Substitutions in a nanobody designed against a Mucor chromo domain-containing protein

The target was a chromo domain-containing protein from Mucor, possibly a single domain of it: MYIPPELNYDSDEDSKLEAAREKLKAKYKDMRIEKVTRRFKNATGQVKYSVIWANNPIEEMVPSKALQDHKDWDLVEHFEYQQAIRAAKKDKIY

The starting nanobody, numbered sequentially along its chain, was: QVQLVESGGGLVQAEGSLRLSCLVSGDTFRVSPLGWYRQAPGKQREFVARIFYDGDTNYADSVRGRFTISKDNSKKTLYLQMGSLQPEDTAVYYCRLISRVAYWGQGTQVTVSS

Predicted structure:
Amino acid sequence: MYIPPELNYDSDEDSKLEAAREKLKAKYKDMRIEKVTRRFKNATGQVKYSVIWANNPIEEMVPSKALQDHKDWDLVEHFEYQQAIRAAKKDKIY
Amino acid sequence: QVQLVESGGGLVQAEGSLRLSCLVSGDTFRVSPLGWYRQAPGKQREFVARIFYDGDTNYADSVRGRFTISKDNSKKTLYLQMGSLQPEDTAVYYCRLISRVAYWGQGTQVTVSS
Repeated sequence: MYIPPELNYDSDEDSKLEAAREKLKAKYKDMRIEKVTRRFKNATGQVKYSVIWANNPIEEMVPSKALQDHKDWDLVEHFEYQQAIRAAKKDKIY
Repeated sequence: QVQLVESGGGLVQAEGSLRLSCLVSGDTFRVSPLGWYRQAPGKQREFVARIFYDGDTNYADSVRGRFTISKDNSKKTLYLQMGSLQPEDTAVYYCRLISRVAYWGQGTQVTVSS
């Protein structure tokens, strides 16, 4: 017997998602950003950044919301500014 | 030289509303990330809201659902619509623009009475 799951929305799932985001914020709190290299936006509007951490050259995909209060957030916004400049120049060419 | 001038602050009762404006001089308004930050007495400046070139927005958890950031490129003006205000929202509110460096406004005082 099949029962559609839309009536089984679990408010505990929202609490788990919030807790996971707070764990990511805590994980990254003391890490320093060396460089942001790419921005990804999925179909639901969630944004992630490709981040290279100082003293650890492994590139990592990091949710934007895990970085929004990070001490190196200025590097993320500087990256966004540079991307927007490039996009605005393409619009003028076309 | 970028200059930012906030306005719209003031005294408001709890559960009230207020709209802040930030007029920006300079060429980069359209492309620059823009945001609002606030600083209460004795506390560090904290992030409130930001808006990007493509219109995406971020909000601090403490203001999500109550505050709305927006901008008008033709007027070079950034806005913060604040609703359901509480005494803990009392602070000096600063607008911010980033290009090659970060620029800040002088701040506008918001005081929410209980």

All structures and binding outcomes described here were predicted by computation rather than measured.

The first variant combined Val31Tyr in the nanobody's CDR1 with Arg50Ile and Tyr53Ile in CDR2, and was a far poorer predicted binder than its parent, the starting design. It could not be placed reliably on the target. Val31 had rested against target Tyr81, Ala84 and Ile85, and Tyr53 against Ala84. Arg50 had contacted target Trp73, hydrogen-bonded to the Gln68 backbone and formed a salt bridge with Glu77. Isoleucine cannot make those polar bonds, although any of the substitutions may have contributed.

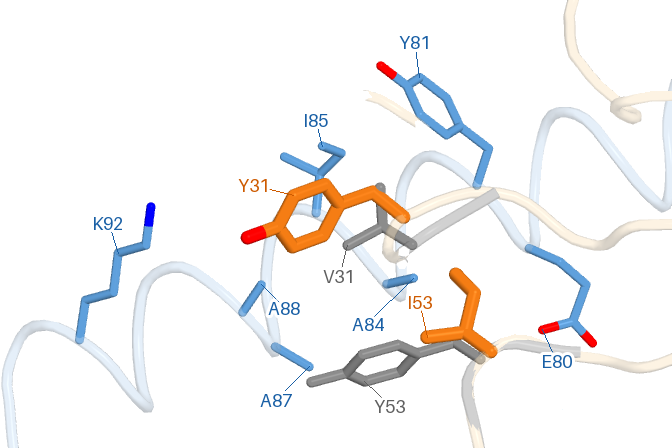
Val31Tyr and Tyr53Ile laid onto the parent's pose near target Tyr81, Ala84 and Ile85, with old side chains gray, new ones orange and target residues blue. Only one of the repeated predictions is pictured each time, with dashes for its possible hydrogen bonds; some don't hold up in repeat predictions, and the text doesn't count them.

Tyr53His in CDR2 with Arg96Lys in CDR3 scored above the parent and was carried forward. His53 lay against target Ala84 as tyrosine had, and Lys96 preserved the salt bridges to target Asp74 and Glu77. These unchanged contacts did not explain the gain.

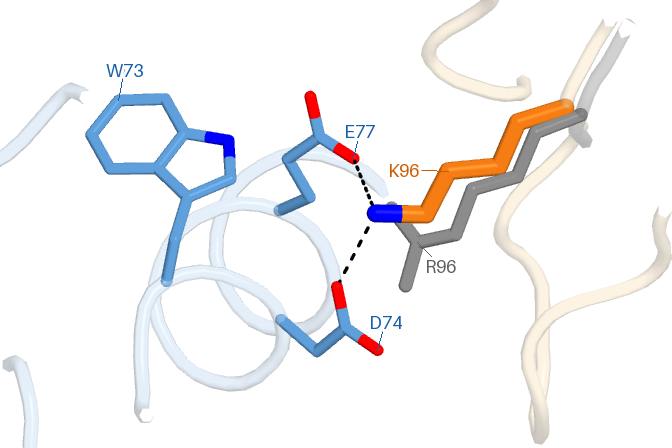
Arg96Lys beside target Trp73, Asp74 and Glu77.

Asp54Thr and Asp56Ser in CDR2, together with Ser99Tyr in CDR3, were predicted to be strongly deleterious. No dependable model of the complex emerged. In the parent, both aspartates formed salt bridges with target Arg39, and Asp56 also reached Lys41. Ser99 sat against target Tyr81 and made a backbone hydrogen bond with His78. Either the loss of negative charge opposite a basic patch or the bulk of the tyrosine could have been responsible.

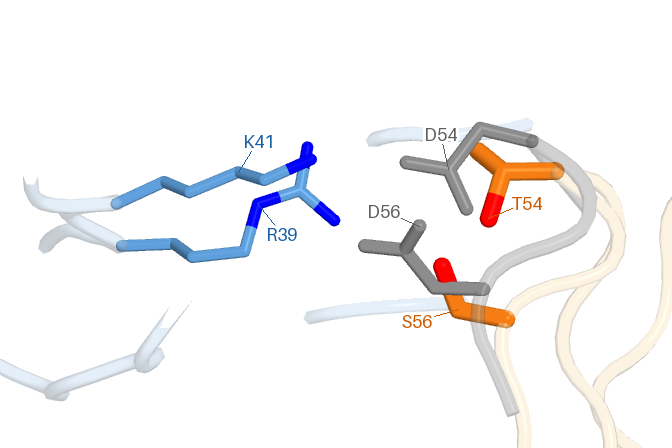
Asp56Ser and Asp54Thr with target Arg39 and Lys41.

Asp56Thr, with Lys96Arg and Ile98Lys in CDR3, was predicted to be neutral, and the parent was kept. Thr56 replaced the salt bridges to target Arg39 and Lys41 with hydrogen bonds. Arg96 still paired with target Asp74 and Glu77, while Lys98 lay against these acids, as isoleucine had, without forming a salt bridge. The charge at position 56 seemed dispensable in this combination.

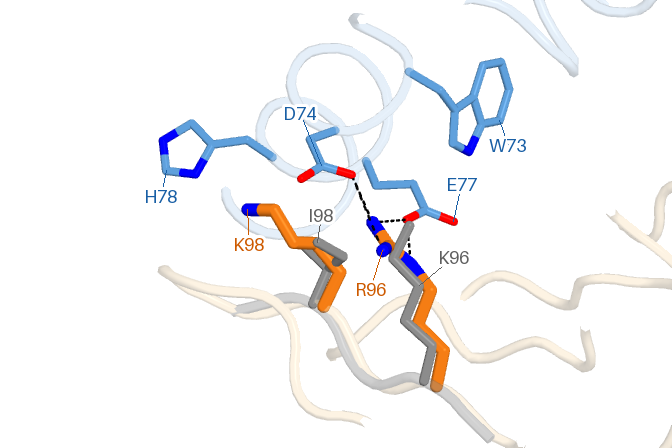
Ile98Lys and Lys96Arg near target Asp74, Glu77 and His78.

Asp56Leu alone gave a better predicted binder, which became the parent. Leucine gave up the salt bridges to target Arg39 and Lys41 and instead met Val47, a hydrophobic residue on a target strand. Elsewhere, Asp61 of the nanobody framework gained a salt bridge to target Lys65. Ion pairs at a protein surface compete with water and often contribute little, so a nonpolar contact may have been worth more here.

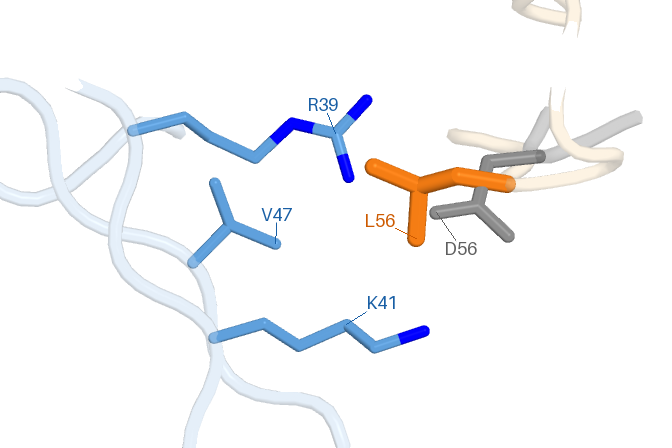
Asp56Leu with target Arg39, Lys41 and Val47.

The CDR1 pair Thr28Ile and Val31Ile scored below the parent. Thr28 had leaned on target Tyr81, which Ile28 only grazed. Ile31 kept its contact with Tyr81 but lost those that valine had made with target Ala84 and Ile85, suggesting that the longer side chain fitted this helix face less well. A new salt bridge from nanobody Asp61 to target Arg21 did not make up the difference.

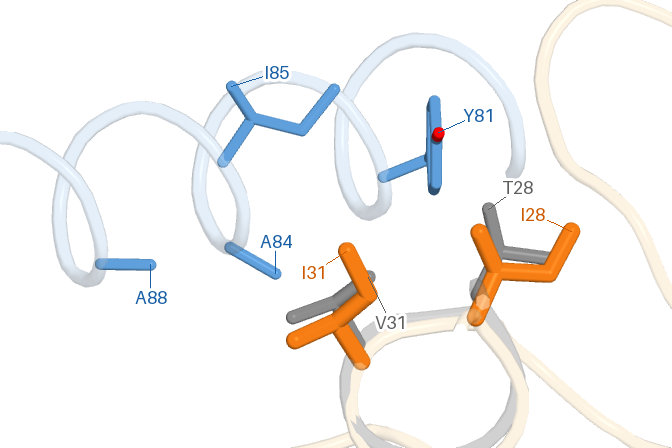
Val31Ile and Thr28Ile near target Tyr81, Ala84 and Ile85.

Thr28Val scored about level with the parent and was not adopted. Valine, similar to threonine in shape but lacking the hydroxyl, made only marginal contact with target Tyr81, and nanobody Asp61 lost its salt bridge to target Lys65. Neither interaction appeared important, which pointed to position 31 as the likelier source of the preceding decline.

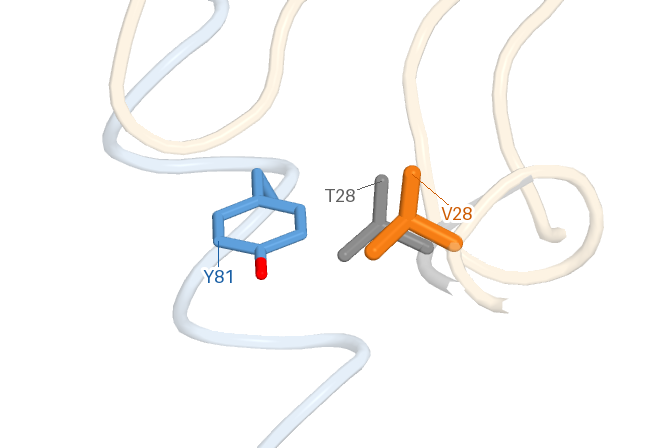
Thr28Val beside target Tyr81.

For Ser32Asp, Phe52Tyr and Arg100Phe, one in each CDR, the predicted effect was strongly negative. The nanobody's position on the target became uncertain. Phe52 had rested on target Glu80, whereas Ser32 had only brushed target Tyr81, and Arg100 had scarcely reached His78 and Tyr81. Adding an acid and removing a base may have been unfavorable near an acidic helix, but the individual effects could not be separated.

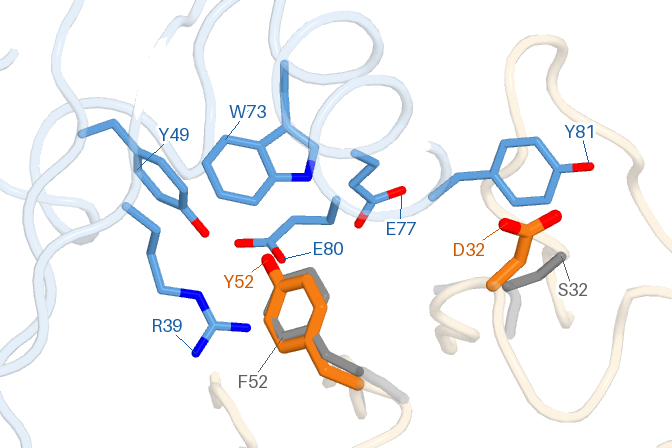
Phe52Tyr and Ser32Asp laid onto the parent's pose, with target Trp73, Glu77, Glu80 and Tyr81.

A variant carrying Pro33Tyr in CDR1 with Ile98Arg and Ser99Ile scored far below the parent. Pro33 had contacted target Glu77 and Tyr81; tyrosine left Tyr81, lay along Glu77 and Glu80, and hydrogen-bonded to Trp73. Arg98 added salt bridges to target Asp74 and Glu77, while Ile99 stayed on target Tyr81 without the backbone hydrogen bond to His78. Nanobody Asp61 gained a salt bridge to target Arg21, but Arg50 lost its own to target Glu77. Crowding around Glu77 may have outweighed the new bonds.

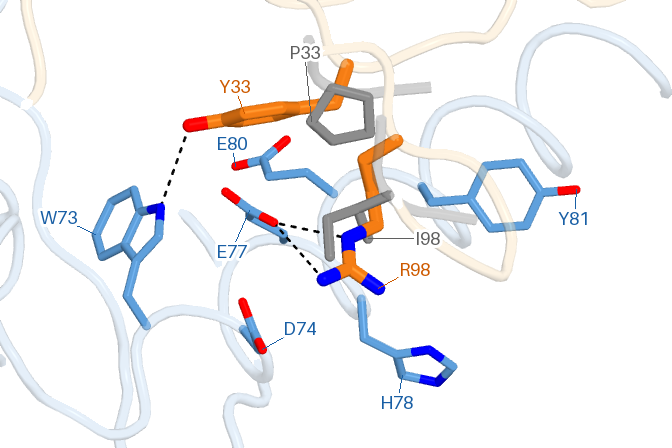
Ile98Arg and Pro33Tyr with target Trp73, Asp74, Glu77 and Glu80.

Asn58Phe in CDR2, with Lys96Arg and Ile98Arg, was predicted to be beneficial, and all three substitutions were carried forward. Asparagine had hardly reached target Ser64, whereas Phe58 lay against both Ser64 and Trp73. Arg96 maintained the salt bridges to target Asp74 and Glu77, and Arg98 added one to Asp74 while contacting Glu77 and His78. Elsewhere, nanobody Phe52 gained contacts with target Trp73 and Glu77, and Arg50 a hydrogen bond to the target Gln68 backbone, although the bonds from Asp61 to target Lys65 and from Ser99 to target His78 were lost. Aromatic packing and charge pairing were both plausible contributors.

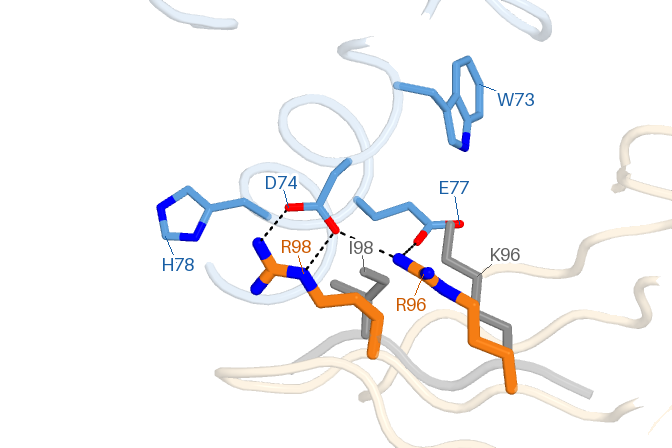
Ile98Arg and Lys96Arg beside target Asp74, Glu77 and His78.

Val31Ile, Phe58Asn and Ser99Gly together made a poorer predicted binder. Each reduced packing: Ile31 no longer reached target Ile85, Asn58 only skimmed target Ser64 and Trp73, and Gly99, having no side chain, nearly lost target Tyr81. Nanobody Phe52 also parted from target Glu77. Both variants containing Ile31 had thus lost Ile85, though neither tested that substitution alone.

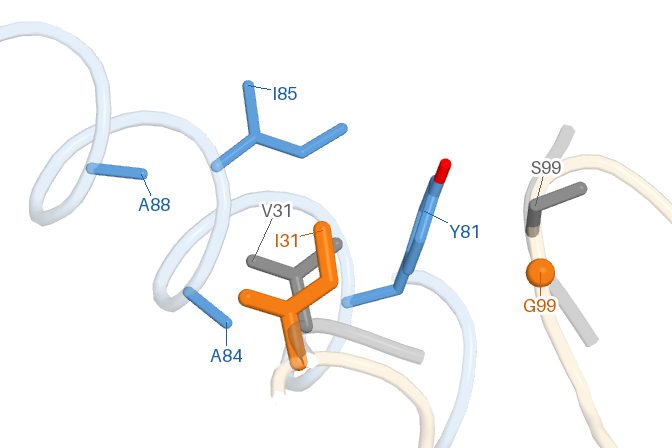
Val31Ile and Ser99Gly near target Tyr81, Ala84 and Ile85.

Phe58Asn by itself was expected to hurt binding. The ring's packing against target Ser64 and Trp73 gave way to glancing contacts with Ser64, Lys65 and Gln68. Nanobody Phe52 lost target Trp73 and Glu77, and Tyr59 lost its backbone hydrogen bond with target Gln68. This reversion isolated a contribution from Phe58, which probably both covered Trp73 and helped seat the neighboring CDR2 residues.

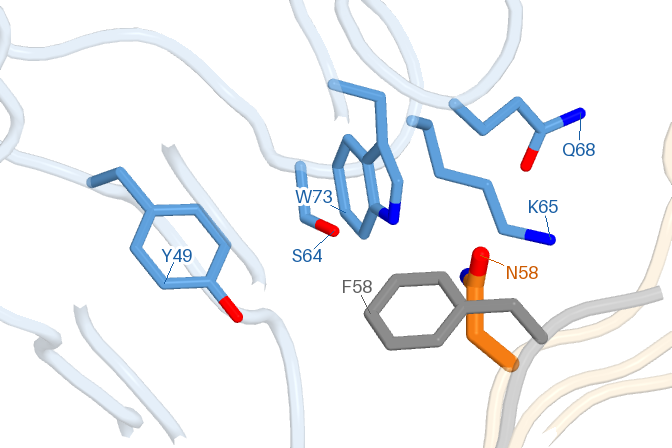
Phe58Asn with target Ser64, Lys65, Gln68 and Trp73.

The predicted effect of Asp54Lys with Ser99Phe was strongly negative, and the complex could not be modelled with confidence. Asp54 had paired with target Arg39, so lysine would have set like charges opposite each other. Phenylalanine also required much more room than Ser99 had occupied against target Tyr81. Repulsion, crowding or both could have accounted for the result.

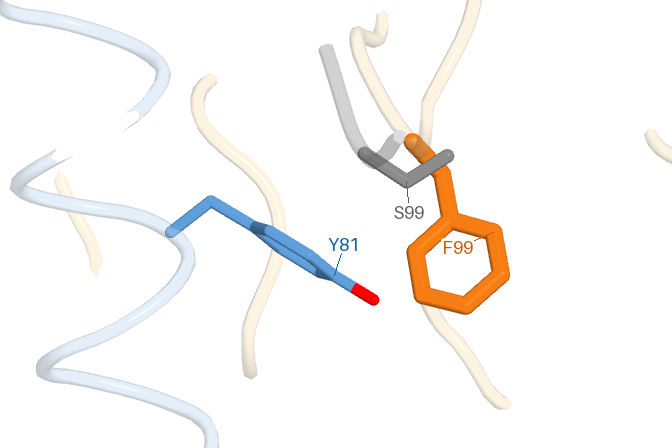
Ser99Phe beside target Tyr81.

Combining Pro33Ser, Ser99Ala and Arg100Phe produced a far poorer predicted binder. Ser33 retained target Glu77 but lost Tyr81, Ala99 remained on Tyr81, and Phe100 made fuller contact with that ring than arginine had. Nanobody Phe52 lost target Glu77. These changes were modest for so large a decline, which may partly have reflected the loss of proline's restraint on the CDR1 backbone.

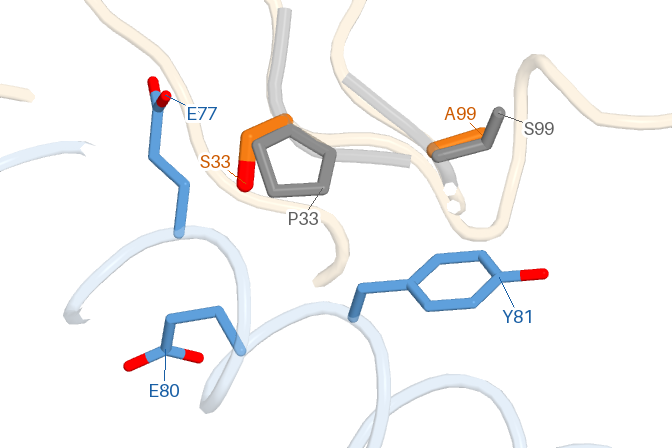
Pro33Ser and Ser99Ala with target Glu77, Glu80 and Tyr81.

Pro33Gly alone scored far below the parent. Glycine kept no consistent contact where proline had met target Glu77 and Tyr81, and the nanobody shifted on the target. Its framework Phe47 and CDR2 Arg50 lost their interactions with target Gln68, and Phe58 left target Trp73. Such widespread changes suggested that the compact, rigid proline ring helped position the whole binding surface.

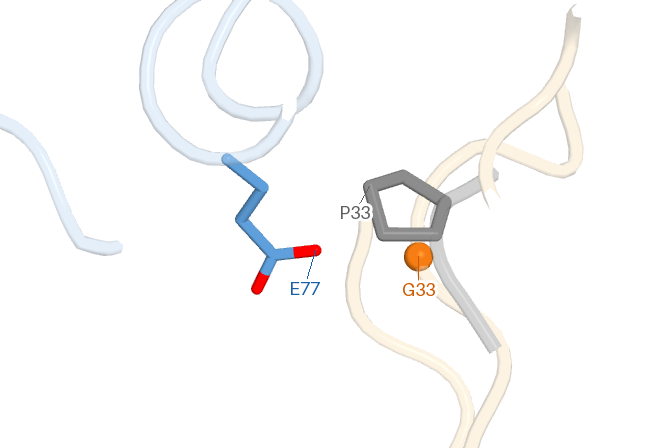
Pro33Gly near target Glu77, with the parent laid onto the variant's pose.

Phe52Leu was predicted to be neutral, leaving the parent in place. Leucine retained the contact with target Glu80 but not those with Trp73 and Glu77. A smaller hydrophobic side chain apparently sufficed, so the loss of these Phe52 contacts was unlikely by itself to explain the earlier declines.

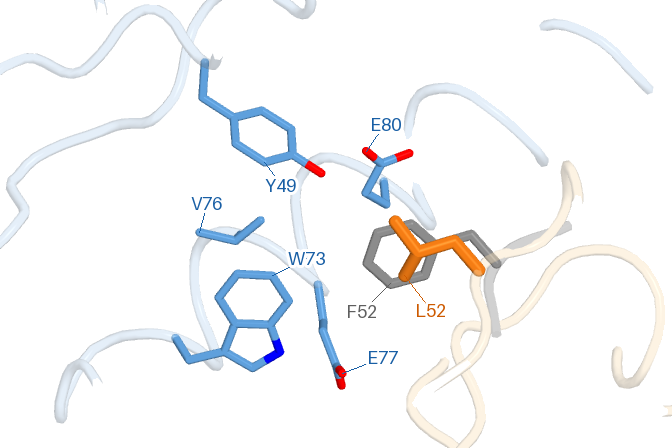
Phe52Leu with target Trp73, Glu77 and Glu80.

Phe52Arg, at the same position, was predicted to be strongly deleterious. Arginine formed a salt bridge with target Glu80 but also pressed against the positively charged target Arg39. Nanobody Asp54 lost its salt bridge to Arg39, Leu56 left target Val47, and Phe58 left target Ser64, although Arg98 gained packing against target Asp74. Because leucine had been tolerated, the likely cause was the long, charged side chain disturbing CDR2 rather than the absence of the ring.

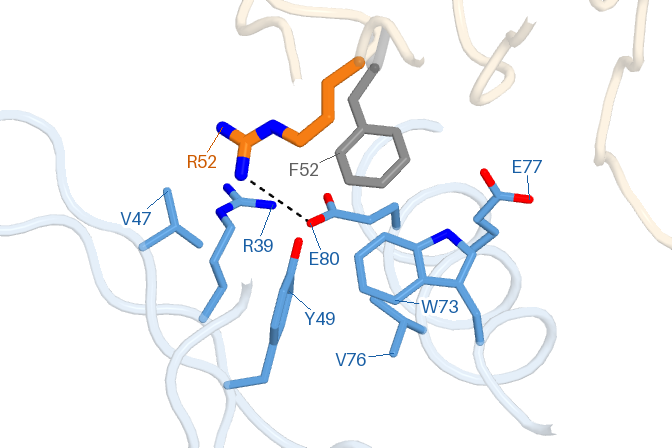
Phe52Arg near target Arg39, Val47, Trp73 and Glu80.

Ser32Leu was expected to hurt binding severely. Leucine rested against target Tyr81, which serine had only brushed, and this added contact did not explain the decline. One possibility was that CDR1 needed a small residue between Val31 and Pro33 to hold its shape.

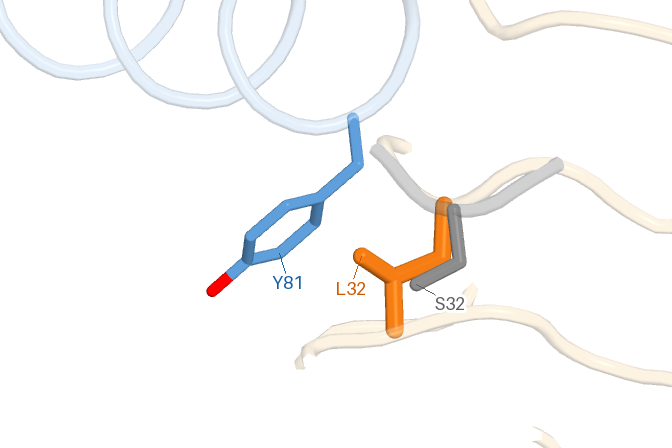
Ser32Leu beside target Tyr81.

Pro33Tyr with His53Arg scored far below the parent and yielded no reliable binding orientation. Pro33 had lain against target Glu77 and Tyr81, and His53 against target Ala84. Every variant that replaced Pro33 had fared much worse, making its loss the more likely cause, although an effect of Arg53 could not be excluded.

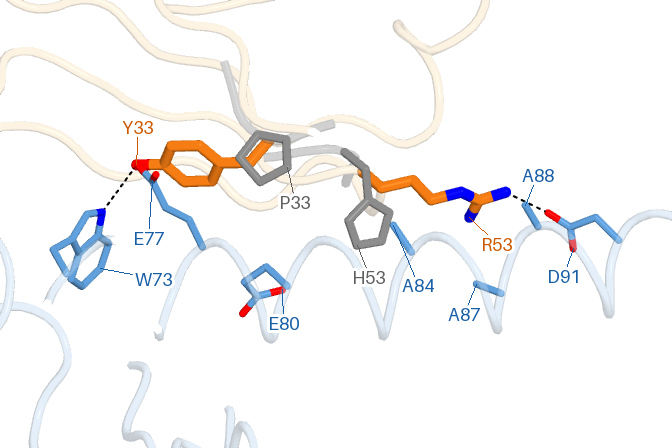
His53Arg and Pro33Tyr with target Trp73, Glu77, Glu80 and Ala84.

The best design overall was the variant that introduced Phe58, and it was a far better predicted binder than the starting nanobody, with a confidently modelled interface. It carried Tyr53His, Asp56Leu, Asn58Phe and Ile98Arg, position 96 having returned to arginine.

Its sequence was: QVQLVESGGGLVQAEGSLRLSCLVSGDTFRVSPLGWYRQAPGKQREFVARIFHDGLTFYADSVRGRFTISKDNSKKTLYLQMGSLQPEDTAVYYCRLRSRVAYWGQGTQVTVSS

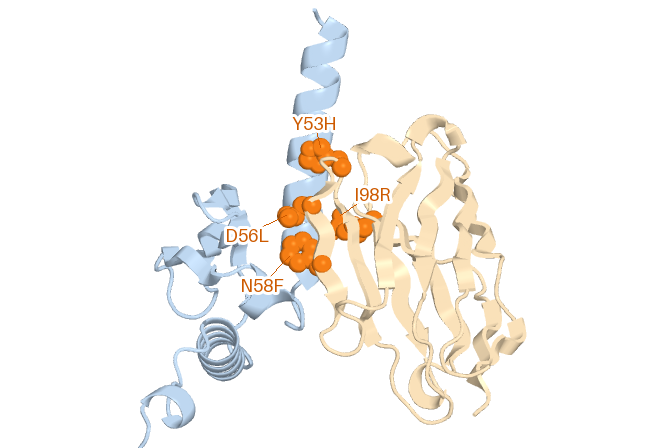
The final complex, with the target pale blue, the nanobody pale orange and the side chains that differ from the start as orange spheres.

Against this target, the predictions favored hydrophobic side chains in CDR2: leucine at nanobody position 56 against target Val47, phenylalanine at 58 against target Ser64 and Trp73, and phenylalanine or leucine at 52. They also favored proline at 33 against target Glu77 and Tyr81. Each of these preferences was supported by a single substitution. Less direct evidence favored basic side chains at nanobody positions 50, 96 and 98 opposite target Asp74 and Glu77, an acid at 54 opposite target Arg39, valine at 31 against target Tyr81, Ala84 and Ile85, and serine at 99 beside target Tyr81. Histidine at 53 suited target Ala84 but was never tested alone. The predictions argued against replacing nanobody Pro33, enlarging Ser32 or bringing positive charge close to target Arg39, even where the substitution offered a new contact.